# Designing a nanobody against a Eubacteriales protein

The target is a predicted transcriptional regulator from Eubacteriales.

Target sequence: MAISYKKLWKMLIDKDLSKTELTRIAGLSTNAMAKLGRNEDVRVTTLEKLCTTLDCKLDDIVEFIPDQQQSERGD

Starting nanobody, numbered sequentially along its chain: EVQLVESGGGLVQAGGSLGLSCSASGLTSNYLYLGWYRQAPGKQREFVARIFSVGITMYADTVKGRFTISRDNAKNTVYLQMNSLKPEDTAVYYCSSIDYSGARYWGQGTLVTVSS

Every structure here is computed rather than measured, as is every gain, loss or lack of change in binding.

## The CDR2 and CDR3 contacts

Design 1. The nanobody's Y100, in CDR3, lies against target L54 and D55 and makes a backbone hydrogen bond to target K15. What does Y100→W do?

Result: Predicted affinity is lower, and the starting sequence remains the incumbent, the best design so far. No reliable binding pose emerges. Tryptophan's larger ring system may fit poorly beside target L54 and D55.

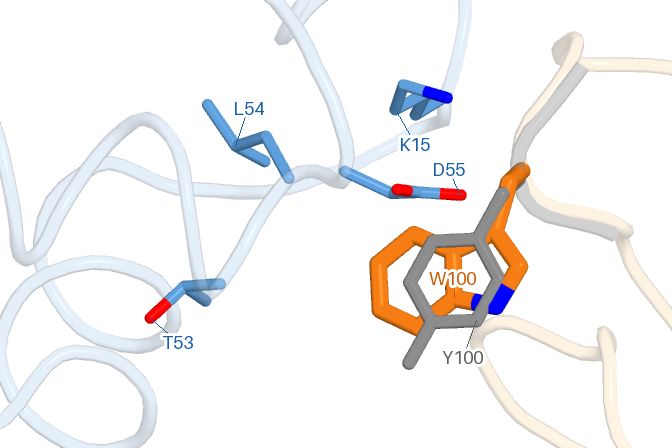
Y100→W beside target K15, T53, L54 and D55, with the old side chain gray, the new one orange and target residues blue. In every panel, a dashed line is a polar contact in that particular model; the text counts only contacts that most of the models share.

Design 2. In CDR2, I56 touches target R24 and I25, while M58 rests on target E21 and R24. What follows from I56→V with M58→S?

Result: The modelled interface improves, and both swaps are kept. V56 touches the same partners, while S58 gives up target R24 and hydrogen-bonds to E21. Elsewhere, nanobody Y33 loses its hydrogen bond to the backbone of target D16, and nanobody R104 loses its salt bridge to that residue. A small hydroxyl plausibly suits the glutamate, although neither swap can be credited alone.

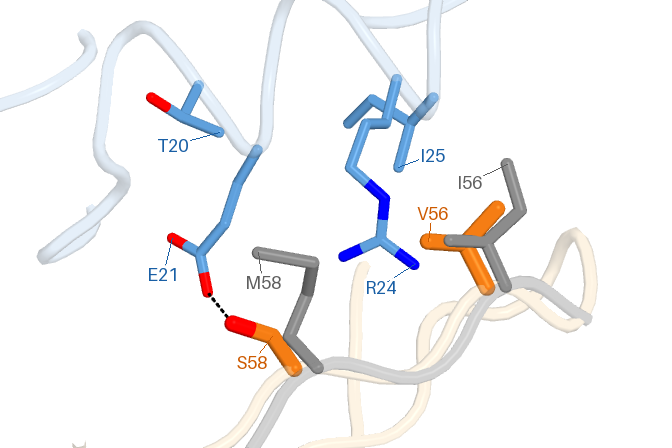
I56→V and M58→S with target T20, E21, R24 and I25.

Design 3. Nanobody R50 forms salt bridges with target D16 and E21 and hydrogen-bonds to the D16 backbone. Nanobody Y100 meets target K15, L54 and D55. How do R50→G and Y100→V fare together?

Result: The pair is predicted to weaken binding greatly and is discarded. The nanobody cannot be placed with confidence. Removing a positive charge from between acidic residues is a likely cause, though the valine may contribute.

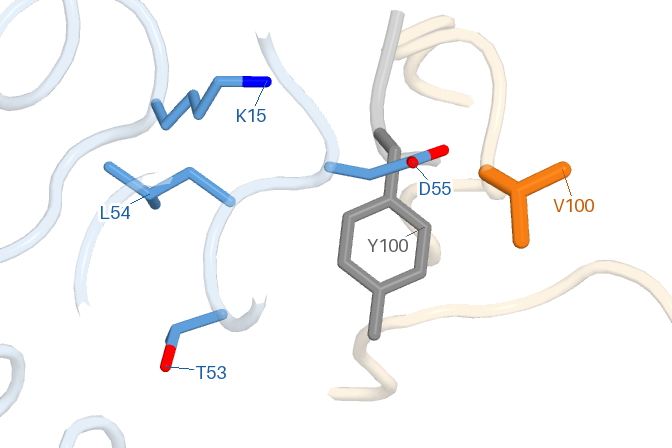
Y100→V, overlaid on the earlier pose, with target K15, T53, L54 and D55.

Design 4. Nanobody V54 sits against I25, on a target helix. What is the effect of V54→M in CDR2?

Result: Predicted affinity is higher, so M54 joins the incumbent. Its partner is still target I25. The longer, more flexible methionine may settle more closely against that hydrophobic side chain.

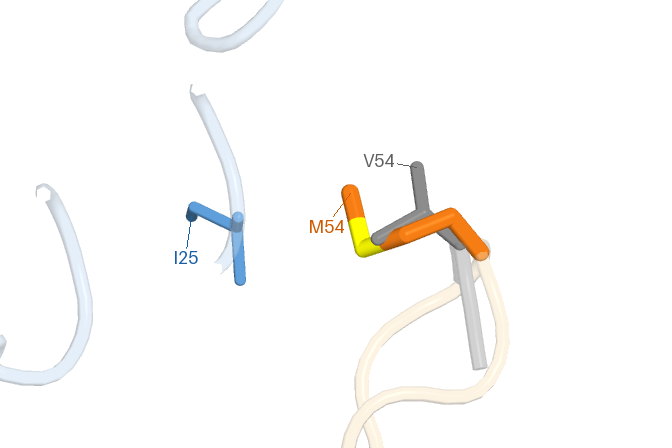
V54→M next to target I25.

Design 5. In the incumbent, V56 now touches only target I25, and I98 in CDR3 lies along target K15. What happens with V56→I and I98→L?

Result: These swaps are predicted to strengthen binding, and both carry forward. The restored I56 reaches target R24 as well as I25, while L98 stays against K15. Isoleucine's extra carbon may cover the helix better, or leucine may better match the lysine's hydrocarbon stem. Their contributions cannot be separated.

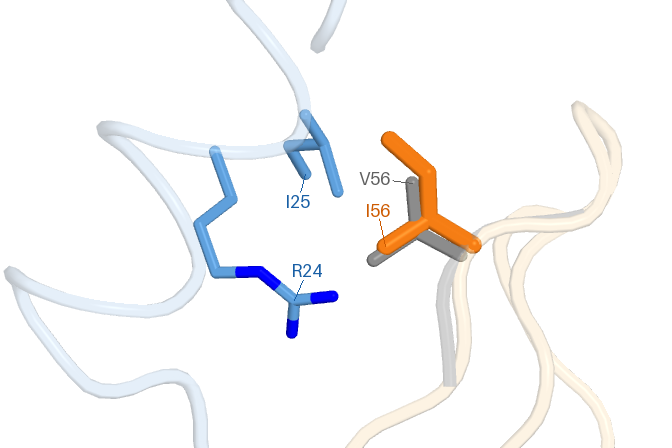
V56→I with target R24 and I25.

## CDR2 and the target's charged side chains

Design 6. Nanobody R50 pairs with the charges of target D16 and E21 and also bonds to the D16 backbone. What comes of R50→N?

Result: The modelled interface deteriorates sharply, and R50 stays. No dependable pose is found. Asparagine can hydrogen-bond, but it is short and neutral, which suggests that arginine's reach, charge or both matter here.

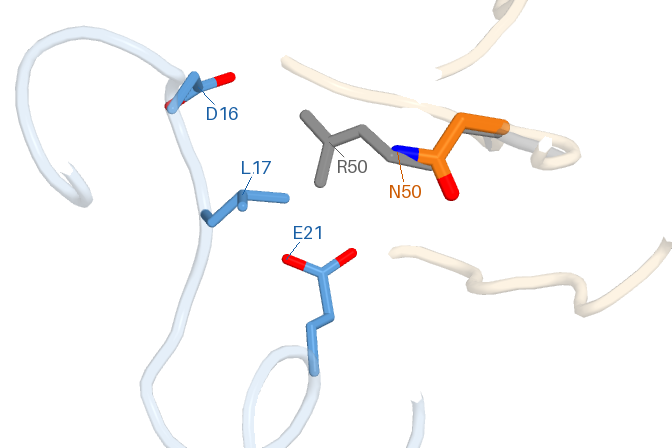
R50→N, superimposed on the earlier pose, with target D16, L17 and E21.

Design 7. Nanobody T57 hydrogen-bonds through its backbone to target R24. How does the interface respond to T57→F?

Result: Predicted affinity is about the same, and the incumbent keeps T57. F57 makes the same backbone bond. A contact made by the main chain probably depends little on the side chain attached.

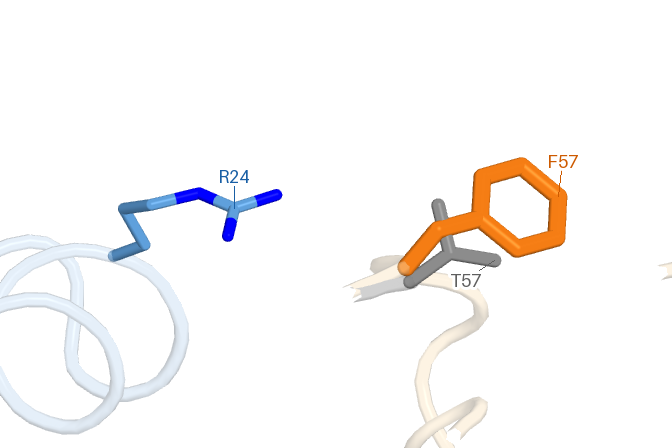
T57→F beside target R24.

Design 8. Nanobody I56 covers target R24 and I25, and nanobody S58 hydrogen-bonds to target E21. What do I56→Q and S58→Q bring?

Result: Predicted affinity is far lower, and neither swap is retained. The binding pose is uncertain. Glutamine at 56 may put a polar group on a hydrophobic patch, while at 58 it may be too long for serine's place. Either could account for the drop.

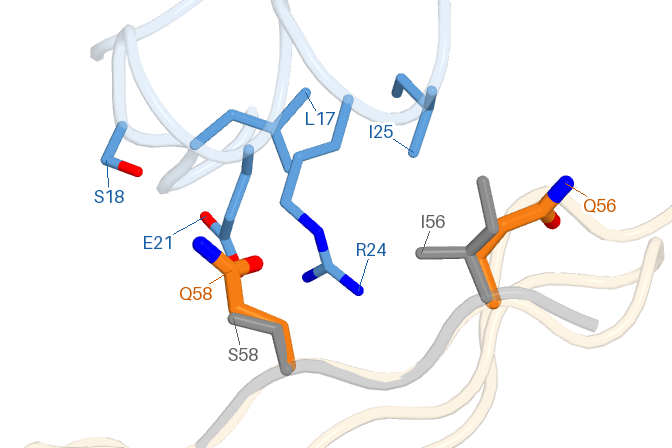
I56→Q and S58→Q, laid over the earlier pose, with target L17, S18, E21, R24 and I25.

## Around the target's K15 and L54

Design 9. Nanobody Y100 has its backbone bond to target K15 and rests against target L54 and D55. Where does Y100→L lead?

Result: Predicted binding is essentially unchanged, so Y100 remains. L100 touches target D55 but lacks the K15 bond and the L54 contact. The contacts do not explain why this costs so little, but an aromatic ring appears dispensable here.

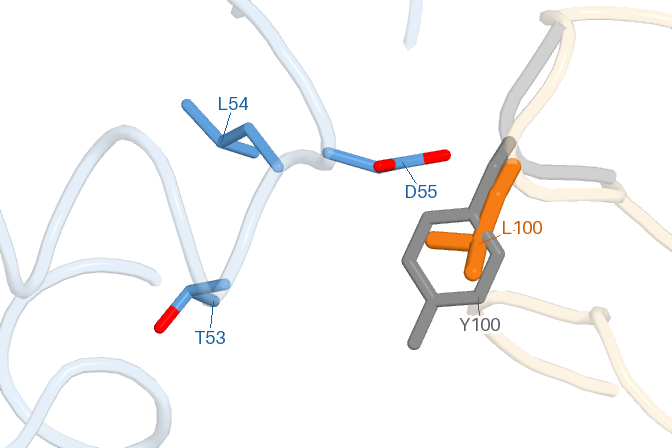
Y100→L with target T53, L54 and D55.

Design 10. In CDR1, L32 only grazes target K15, L17 and T53. In CDR3, Y100 engages target K15, L54 and D55. What if L32→G accompanies Y100→Q?

Result: The combination is predicted to weaken binding severely, leaving the incumbent in place. There is no trustworthy pose to inspect. Glycine may loosen CDR1, and glutamine may be a poor partner for target L54, but the loss cannot be assigned to one swap.

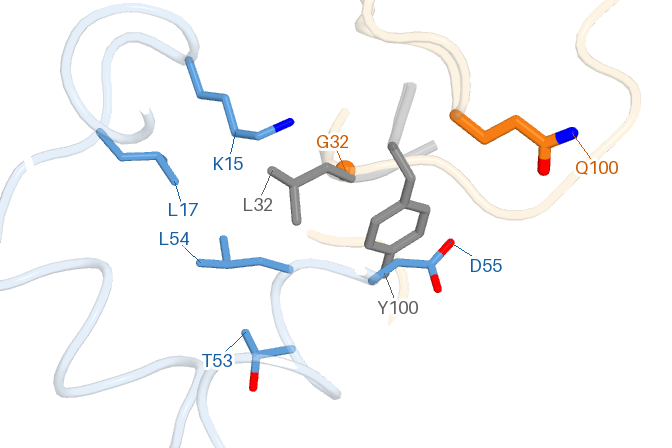
L32→G and Y100→Q, overlaid on the earlier pose, with target K15, L17, T53, L54 and D55.

Design 11. Nanobody S58 touches and hydrogen-bonds to target E21, while nanobody Y100 contacts target K15, L54 and D55. How does S58→Y perform alongside Y100→L?

Result: The modelled interface deteriorates markedly, and the pair is dropped. Y58 still touches target E21 but makes no hydrogen bond, and L100 touches only target D55. Because Y100→L alone is roughly neutral, S58→Y is the likely cause, at least in this pairing. Its bulky ring probably cannot place a hydroxyl where serine does.

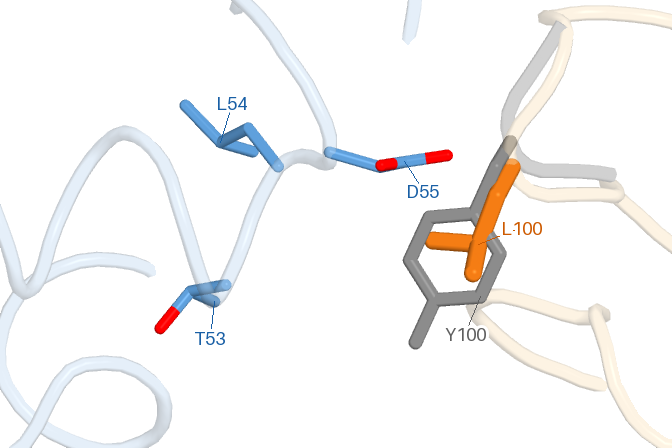
Y100→L near target T53, L54 and D55.

Design 12. Nanobody L32 makes only glancing contact with target K15, L17 and T53. What does L32→N change?

Result: Predicted affinity is much lower, so L32 is retained. The model settles on no convincing pose. Leucine's faint contacts do not explain so large an effect. It may instead support the shape of the binding loops in a way that polar asparagine cannot.

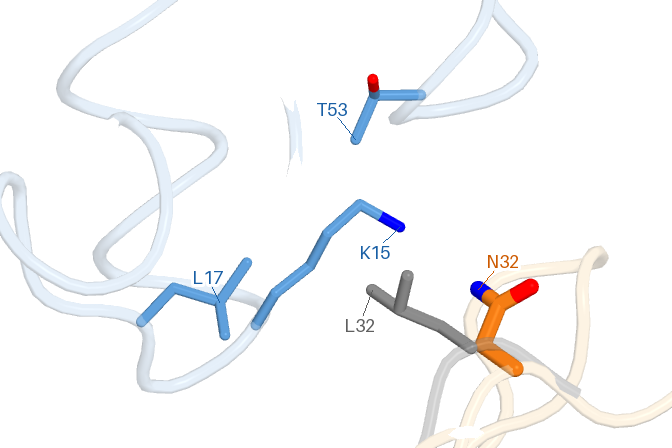
L32→N, placed on the earlier pose, with target K15, L17 and T53.

## The aromatic residues around the target's L17

Design 13. In CDR1, Y33 hydrogen-bonds to the backbone of target K15 and leans on L17. Nanobody Y100 also bonds to K15 and touches target L54 and D55. What is the outcome of Y33→R with Y100→F?

Result: Together they are predicted to weaken binding substantially, and the incumbent stands. The pose is unreliable. Phenylalanine removes only a hydroxyl, whereas arginine puts a charge in place of a ring beside hydrophobic target L17. That makes Y33→R the more plausible cause, though it is not tested alone.

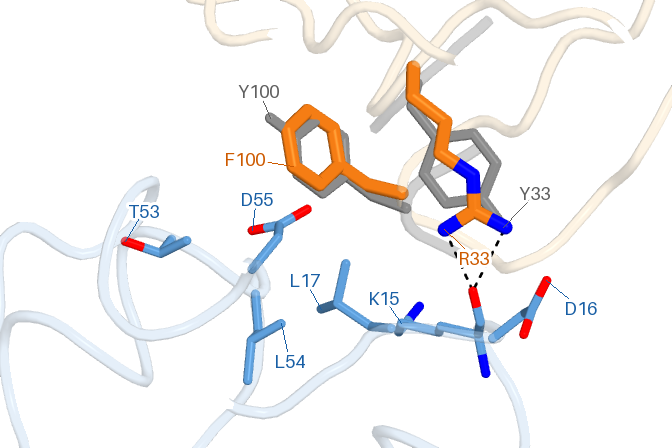
Y33→R and Y100→F with target K15, D16, L17, T53, L54 and D55.

Design 14. In CDR2, R50 forms salt bridges to target D16 and E21, and F52 nestles against target L17, E21 and I25. What happens when R50→N is paired with F52→Y?

Result: Predicted affinity is far lower, and both swaps are set aside. No clear pose emerges. R50→N already causes a large loss by itself, so this design says little about whether position 52 tolerates an added hydroxyl.

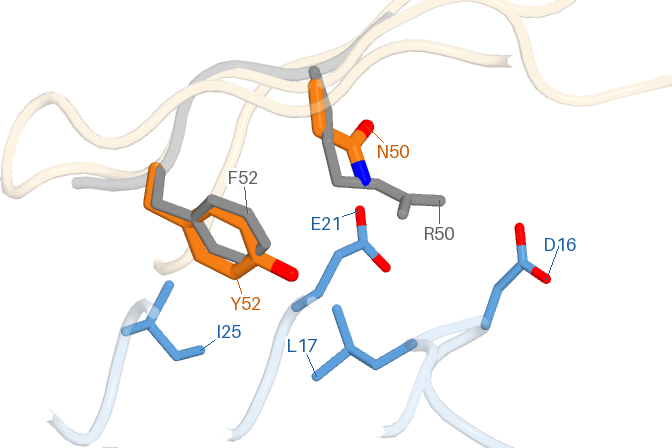
R50→N and F52→Y, superimposed on the earlier pose, with target D16, L17, E21 and I25.

Design 15. Nanobody F52 spans target L17, E21 and I25, and the backbone of nanobody T57 bonds to target R24. How do F52→I and T57→D fare?

Result: The modelled interface deteriorates greatly, and neither swap carries forward. The nanobody's placement is doubtful. Isoleucine may cover the hydrophobic patch less well than a flat ring. Position 57 accepts phenylalanine, but that does not show that it accepts a negative charge, so aspartate may share the blame.

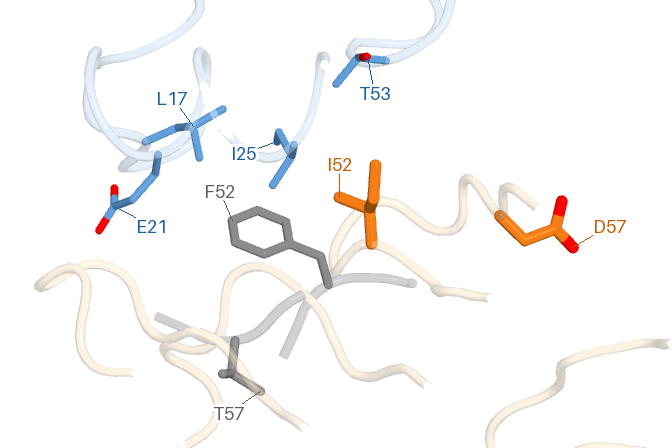
F52→I and T57→D with target L17, E21, I25 and T53.

Design 16. Nanobody Y33 and Y100 both hydrogen-bond to target K15, with the former touching target L17 and the latter target L54 and D55. What follows from Y33→A and Y100→N?

Result: Predicted affinity is lower, and the incumbent holds. A33 makes no lasting target contact, while N100 keeps the backbone bond to K15 and the D55 contact but loses L54. Nanobody R50 and L98 now touch target L17, and nanobody R104 bonds to the K15 backbone. These gains apparently fall short of replacing the tyrosines, whose separate contributions remain unresolved.

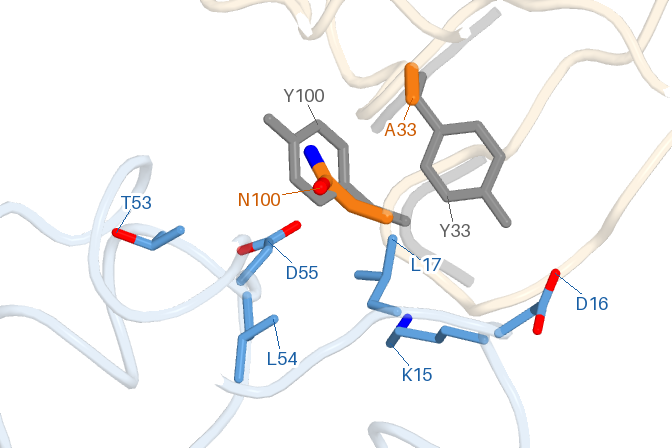
Y33→A and Y100→N with target K15, D16, L17, T53, L54 and D55.

## The whole interface

The best overall is design 5, with a predicted affinity far higher than that of the starting nanobody and a confidently modelled interface. It carries V54→M, M58→S and I98→L, with position 56 back at its original isoleucine.

Final sequence: EVQLVESGGGLVQAGGSLGLSCSASGLTSNYLYLGWYRQAPGKQREFVARIFSMGITSYADTVKGRFTISRDNAKNTVYLQMNSLKPEDTAVYYCSSLDYSGARYWGQGTLVTVSS

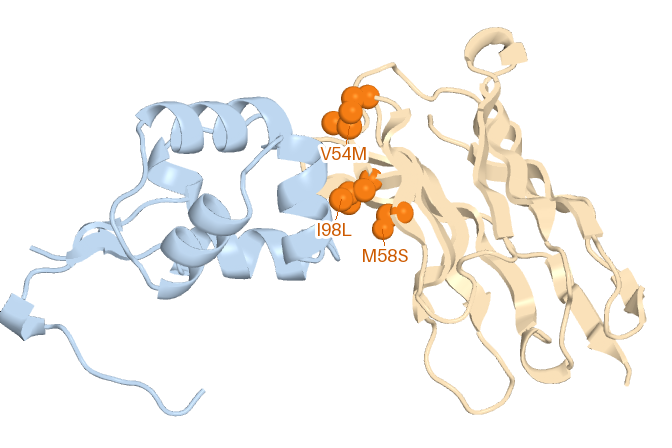
The final complex, with the target pale blue, the nanobody pale orange and side chains that differ from the start shown as orange spheres.

The predictions favor a binder that meets the target's acidic residues with well-placed charged and polar groups. On the nanobody, that means a long, positive R50 reaching target D16 and E21, and a small S58 offering a hydroxyl to E21. Framework Y37 also hydrogen-bonds to target D16, although no swap tests its importance.

Around these bonds, the models favor hydrophobic cover. Nanobody F52, M54 and I56 gather around target I25, nanobody Y33 lies on target L17 while bonding to the K15 backbone, and nanobody L98 rests along K15. The evidence for M54 is direct, whereas that for the others comes from paired swaps. Nanobody L32 is also worth keeping despite its slight contact.

There is some latitude at nanobody position 57, which accepts phenylalanine, and at 100, where leucine does about as well as tyrosine. The predictions argue against asparagine at 32 or 50, tryptophan at 100 and probably bulky side chains at 58. Less certainly, they discourage removing the rings at 33 and 52 or making position 56 polar.